Mutating a minibinder against 6-carboxy-5,6,7,8-tetrahydropterin synthase

The target, from Fusobacteriales: MLINKKFKFDAAHLLPNHKGQCKNLHGHTYKLIVTCKGTMQNIGTSEGMIMDFSDLKKIIEDEIIKKFDHAFIVGTDSETEKDILRVLKKHNLKILELKNRSTAENISKYIFKKLKEVLLKKNIKLIEVTLYETETSFVRYAEE

The starting binder, 65 residues: GEEEELEELEEEIEEILEELIKVLKKMQKDGAPGKAMANVARMLIELLRLRREVRAEEEERRRRQ

Predicted structure:
Amino acid sequence: MLINKKFKFDAAHLLPNHKGQCKNLHGHTYKLIVTCKGTMQNIGTSEGMIMDFSDLKKIIEDEIIKKFDHAFIVGTDSETEKDILRVLKKHNLKILELKNRSTAENISKYIFKKLKEVLLKKNIKLIEVTLYETETSFVRYAEE
Amino acid sequence: GEEEELEELEEEIEEILEELIKVLKKMQKDGAPGKAMANVARMLIELLRLRREVRAEEEERRRRQ
């Protein structure tokens, strides 16, 4: 059985253009859909469910949403982002560091990999992460 | 002179940077839209570029003395 849970978070992402200009700083209200599959539970308060939706919500909020929401998403491999990253860190502004450029593709991949291990410990298989940057622009990331 | 003008400019830049940082902190705490955060951060980035230019000019003038 497949289970889906939807989330939203607001973030700004710093994407220098190919000439190192920071004019491509953009902000979005992202919509995140997490799709899971698992075995129905036979004991406890979650009997007859793959996972209680409130438990799934808490896991994803703690691992992803609380870290991304209202953060600056910054790529650590960028020389042009180093100065702004230093200032943001010095003043304890909320940031989320990515090893790669903060494209929707790379953000969705990061989220998938982060959640995969945590959900597997709960006998829940992560199937897919869907990430909308706008109402009509989205990416889906899955591994198998 | 020119050195005093550069020092005054750098101090003004630092004051504006501090205010932009305060605005960004409040935006993150109050849950402002990501778009609004990006607009203020763009101003911060441009001010950091200006500060770098002013500091480089101050250093060059110091070497000439």

The binder had two helices joined by a loop. Helix 1 lay against target F72, H91, L93 and K94, and the loop backbone hydrogen-bonded to target H70. Helix 2 ran from target D10 past L25, H26 and F72 to the target helix bearing D83, I84 and V87. All structures and changes in binding described here were predicted, not measured. Each design was compared with the parent sequence, the best one up to that point.

M27Y with M37T rendered the binder far less potent in the prediction, and no reliable pose emerged. Binder M27 had only grazed target H70, whereas M37 had rested on target A11, H70 and F72. A short, polar threonine may have covered that patch poorly, though the tyrosine could also have contributed.

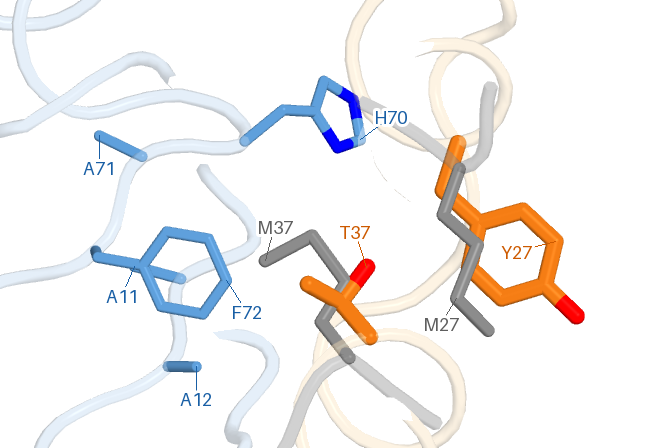
M37T and M27Y near target A11, H70 and F72, with old side chains gray, new ones orange and target residues blue. These views use one predicted model apiece and draw its polar contacts as dashes; the text counts only contacts that most of the models share.

With Q28L and A38L applied, binding was presumably much reduced, and the binder could not be placed with confidence. Its Q28 had hydrogen-bonded to the backbone of target H70 and K94, which a leucine side chain cannot do. Its A38 had sat against target L25 and H26, perhaps with little room to grow.

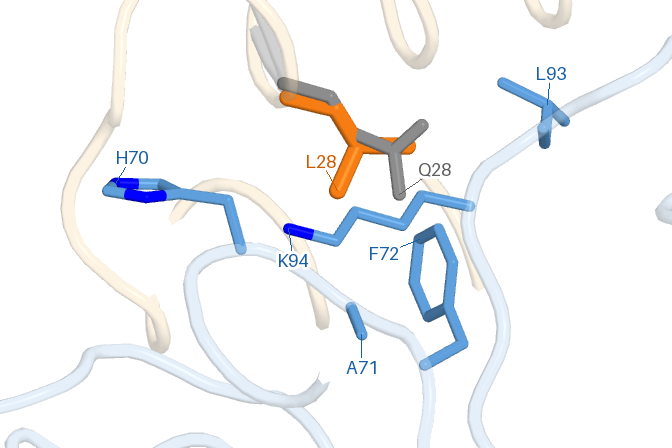
Q28L laid onto the parent's pose, near target H70, F72 and K94.

The K35Y/M37G variant's affinity was estimated to be lower than that of the parent sequence, again with an uncertain pose. Binder K35 had been marginal, brushing target G27 and H28. Glycine at 37 removed the side chain that covered target F72 and may also have loosened the helix.

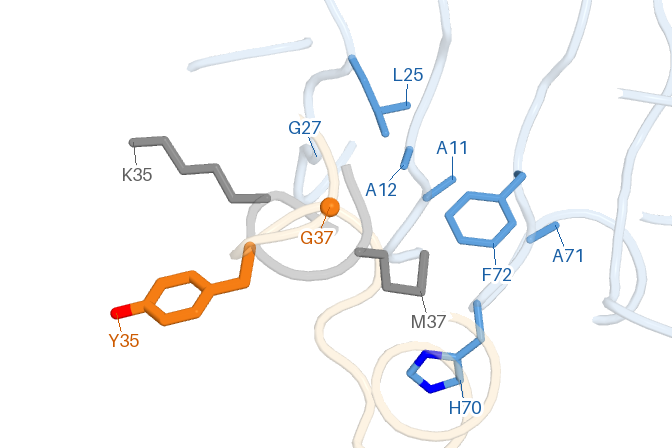
M37G and K35Y near target A11, G27, H70 and F72.

The A38S and R42Q mutations sharply reduced predicted affinity and left the pose unresolved. Binder R42 had lain against target L25 and hydrogen-bonded to its backbone. Glutamine shortened that reach while serine added polarity at 38, so either could have disturbed this stretch.

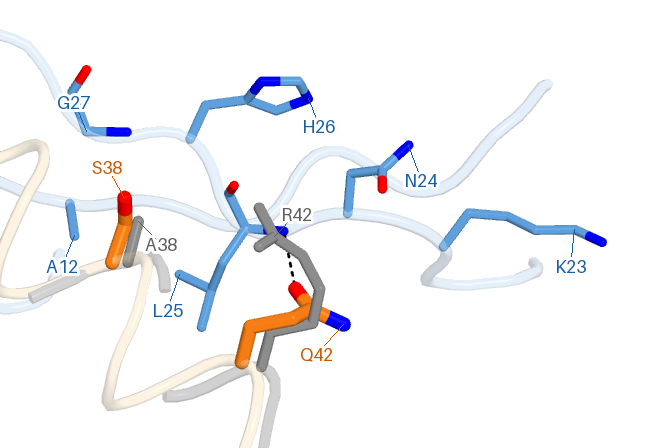
A38S and R42Q near target L25, H26 and G27.

If K35E and A38N were made, binding would probably be severely compromised. No dependable pose was found. Asparagine put a larger, polar group where the binder's methyl had met target L25 and H26, but its effect could not be separated from the charge reversal at 35.

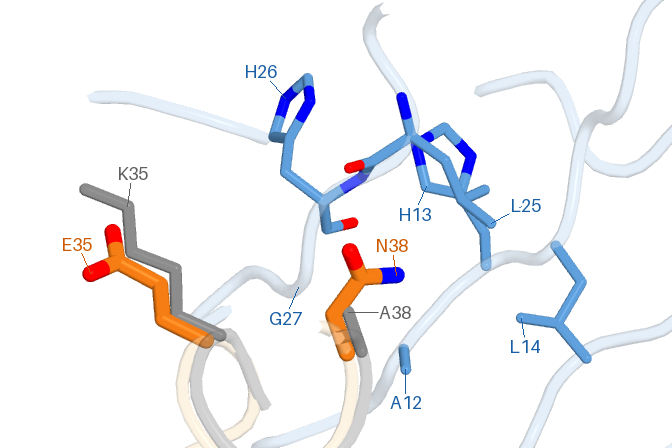
A38N and K35E near target L25, H26 and G27.

From what the model said, Q28M with R52L likely diminished binding. Binder M28 lay against target H70, F72, L93 and K94 without the glutamine's hydrogen bonds, and L52 gave up the salt bridge to target D83. Binder G31 also lost its bond to target H70, and L44 and L48 left target I84. Greasy side chains were apparently poor replacements for these polar links.

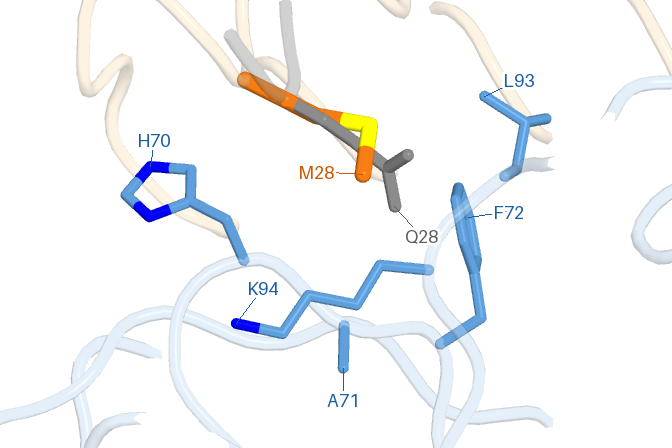
Q28M near target H70, F72, L93 and K94.

G31N, A32L and G34T together rendered the binder neither more nor less potent in the prediction. All kept their backbone hydrogen bonds, which may explain the tolerance. Binder T34 added bonds to target D10 and the A11 backbone, while binder Q28 slipped off target F72. With no net gain, the starting binder remained the parent sequence.

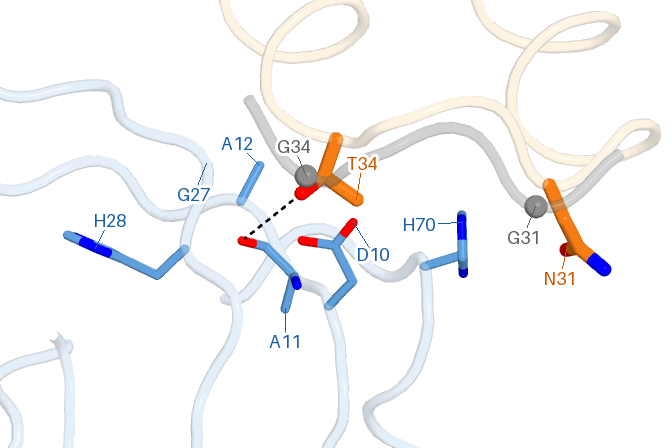
G34T and G31N near target D10, A11 and H70.

With A32S, A41L and I45V applied, binding was presumably enhanced, and this design became the parent sequence. Binder A41 had touched only target F72, whereas leucine reached target L25 too, plausibly filling a hydrophobic gap. Binder V45 kept target I84 but let go of C22, S32 preserved the backbone bond to target H70, and A38 lost touch with target L25.

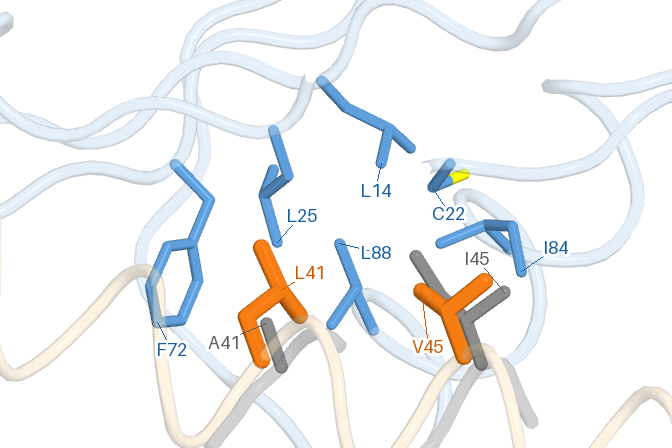
I45V and A41L near target C22, L25, F72 and I84.

The A38E/V45L variant's affinity was estimated to fall below that of the parent sequence. Binder E38 gained contact with target L25 and a hydrogen bond to the G27 backbone, and L45 reached target C22. These additions did not explain the decline, although partly burying a carboxylate may have been costly.

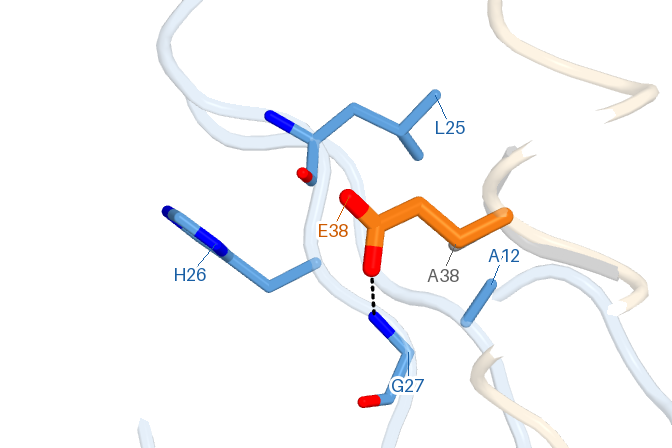
A38E near target L25, H26 and G27.

The I21Q, A38Y and R42D mutations greatly reduced predicted affinity, with no trustworthy pose. Binder I21 had touched target H91, A38 target H26, and R42 target L25. A bulky ring at 38 and a short acid at 42 both seemed ill suited to that close approach.

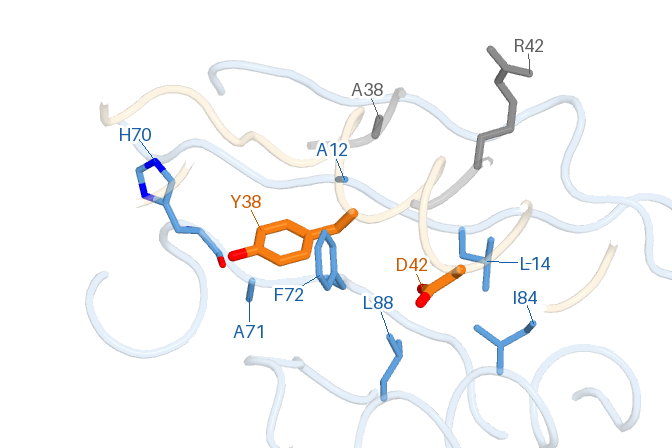
A38Y and R42D laid onto the parent's pose, near target A12, L14 and F72.

If G34A and R49I were made, binding would probably be improved, so both were carried forward. Binder A34 traded glycine's backbone bond to target D10 for packing against target D10, G27 and H28, and may have steadied the start of helix 2. Binder R49 had skimmed target Q21, I49 found no lasting partner in this design, and M37 lost target A11.

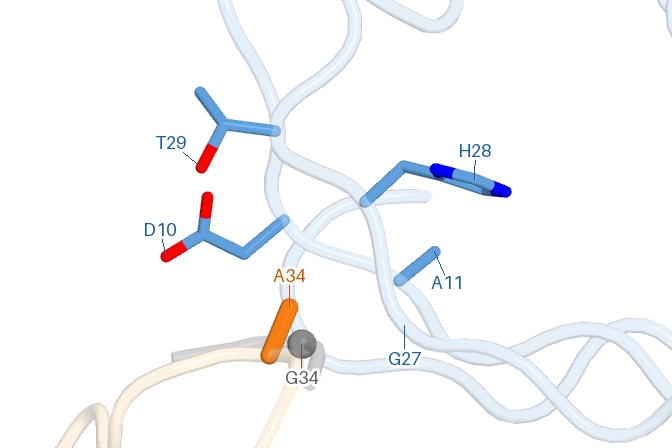
G34A near target D10, G27 and H28.

From what the model said, E8A with E53Q likely had little effect on binding. Neither binder position held a steady contact with the target before or after, consistent with both lying outside the interface. The parent sequence was retained.

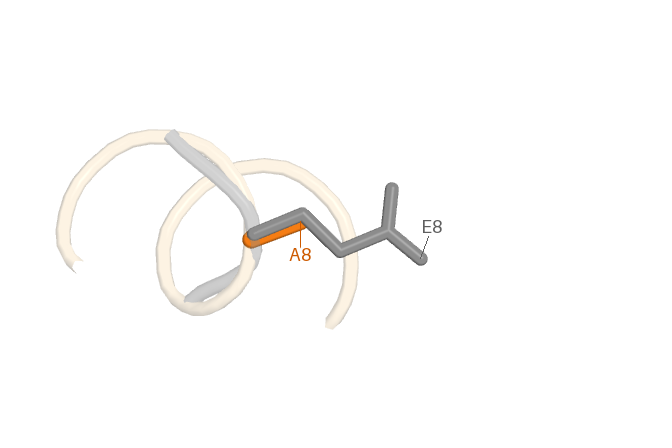
E8A, with no target residue close enough to be drawn.

M37D, R42Q and R51Y rendered the binder far less potent in the prediction. Binder D37 abandoned target H70 and F72, as might be expected of a short acid beside an aromatic patch. Binder Q42 bonded to the backbone of target C22 instead of L25, and Y51 lost arginine's faint contact with target V87. Binder S32 also moved from target H70 to D10, and A38 left target H26.

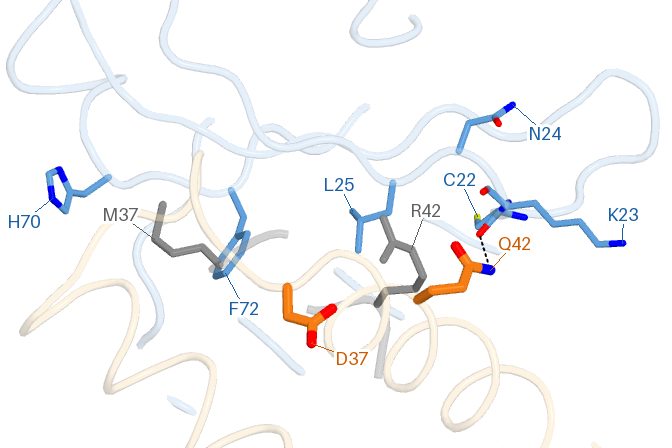
R42Q and M37D near target C22, L25, H70 and F72.

With I21A and L48V applied, binding was presumably enhanced, giving a new parent sequence. Binder A21 still touched target H91, and V48 added target D83 to I84 and V87. Binder K25 lost its hold on target H91, but E18 now met that residue and L44 gained target V87 and L88. The smaller side chains may have let the binder settle closer to the target helix.

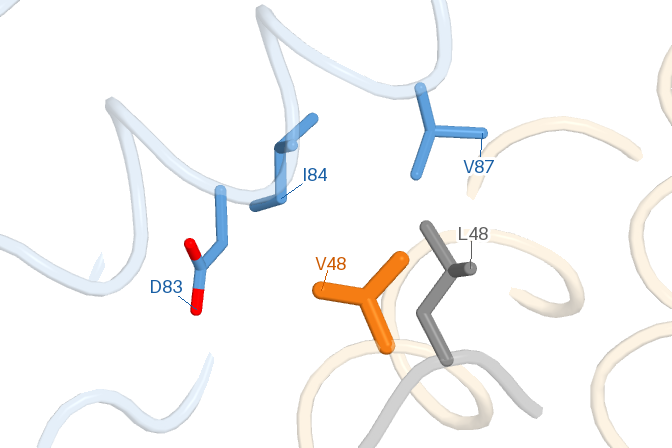
L48V near target D83, I84 and V87.

The K25H/L41M/I49M variant's affinity was estimated to be lower than the parent's. Binder H25 kept target L93, M41 added target L88, and M49 added target G20 to the T80 contact that I49 had by then acquired. However, binder V45, V48 and R52 lost target L25, I84 and T80 respectively. The longer methionines may have displaced their neighbors.

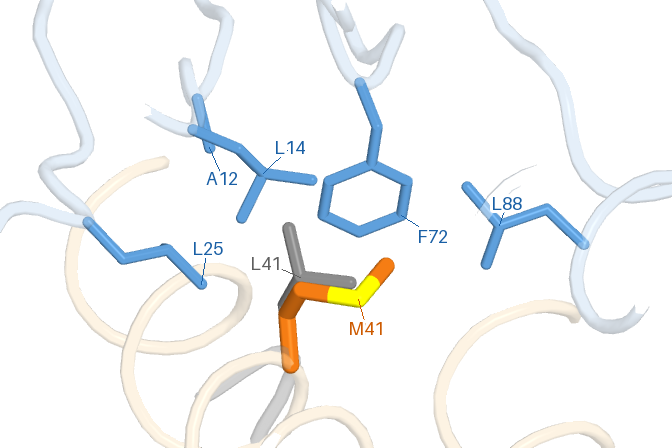
L41M near target L25, F72 and L88.

The L24I and L41A mutations reduced predicted affinity by a large margin. Binder I24 kept leucine's contacts with target F72 and L93, but A41 no longer reached target L25, and binder V45 lost it too. This supported a need for hydrophobic bulk at 41, although a cost from isoleucine at 24 was not excluded.

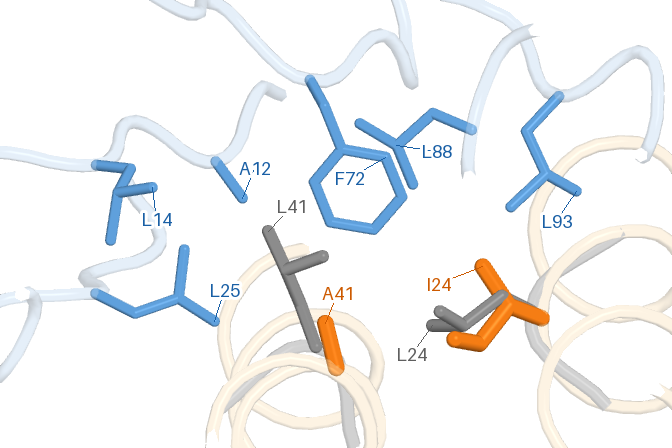
L41A and L24I near target L25, F72 and L93.

If A21S and L44I were made, binding would probably be compromised. Binder S21 stayed on target H91, but I44 only brushed target V87, where leucine had covered both V87 and L88. Branching near the backbone likely shortened its reach. Gains elsewhere, including a bond from binder K25 to the target N92 backbone, evidently did not compensate.

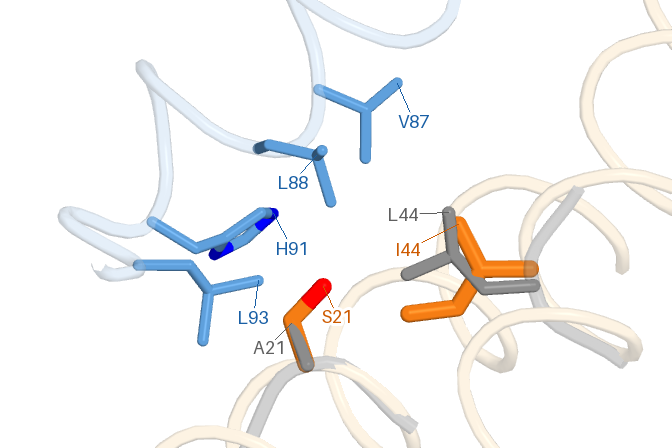
A21S and L44I near target V87, L88 and H91.

From what the model said, A34G, L41N and V45L likely diminished binding greatly. Binder G34 recovered its backbone bond to target D10 but gave up alanine's packing. Binder N41 placed a polar amide against target L14 and F72, probably an unfavorable setting, and both it and L45 lost target L25.

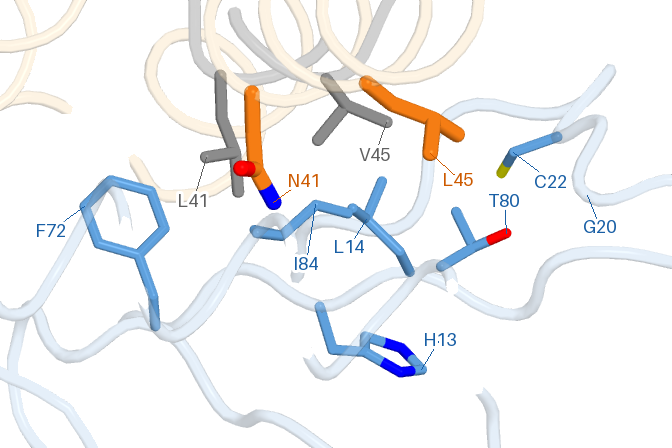
V45L and L41N near target L14, C22, F72 and I84.

The best design overall carried I21A, A32S, G34A, A41L, I45V, L48V and R49I. It had a confidently modelled interface and was predicted to bind far better than the start.

Its sequence: GEEEELEELEEEIEEILEELAKVLKKMQKDGSPAKAMANVLRMLVELVILRREVRAEEEERRRRQ

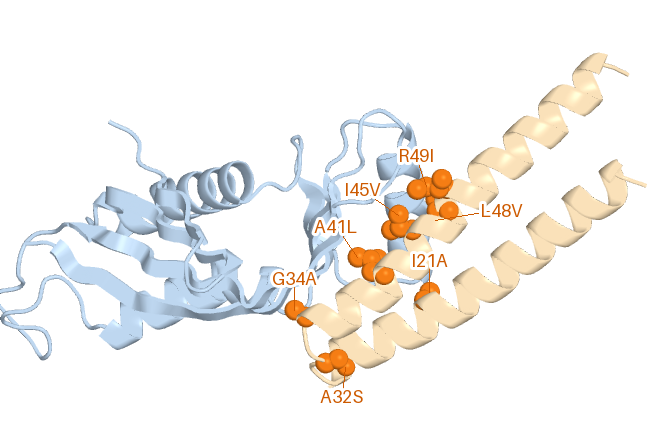
The final complex, with the target pale blue, the binder pale orange and side chains that differ from the start as orange spheres.

Since mutations always came in groups, individual preferences remained inferences. The predictions favored a hydrophobic center on the binder: L24 and M37 against target F72, L41 bridging target L25 and F72, and L44 on target V87 and L88. Around it they favored compact side chains, with alanine at 21, 34 and 38 and valine at 45 and 48. They also favored keeping the polar anchors: binder Q28 to the backbone of target H70 and K94, the loop backbone to target H70, R42 to the target L25 backbone, and R52 to target D83. They disfavored designs with short or polar residues at binder positions 37 and 41, anything larger than alanine at 38, leucine at 45, or replacements for the anchoring side chains, even where new contacts appeared.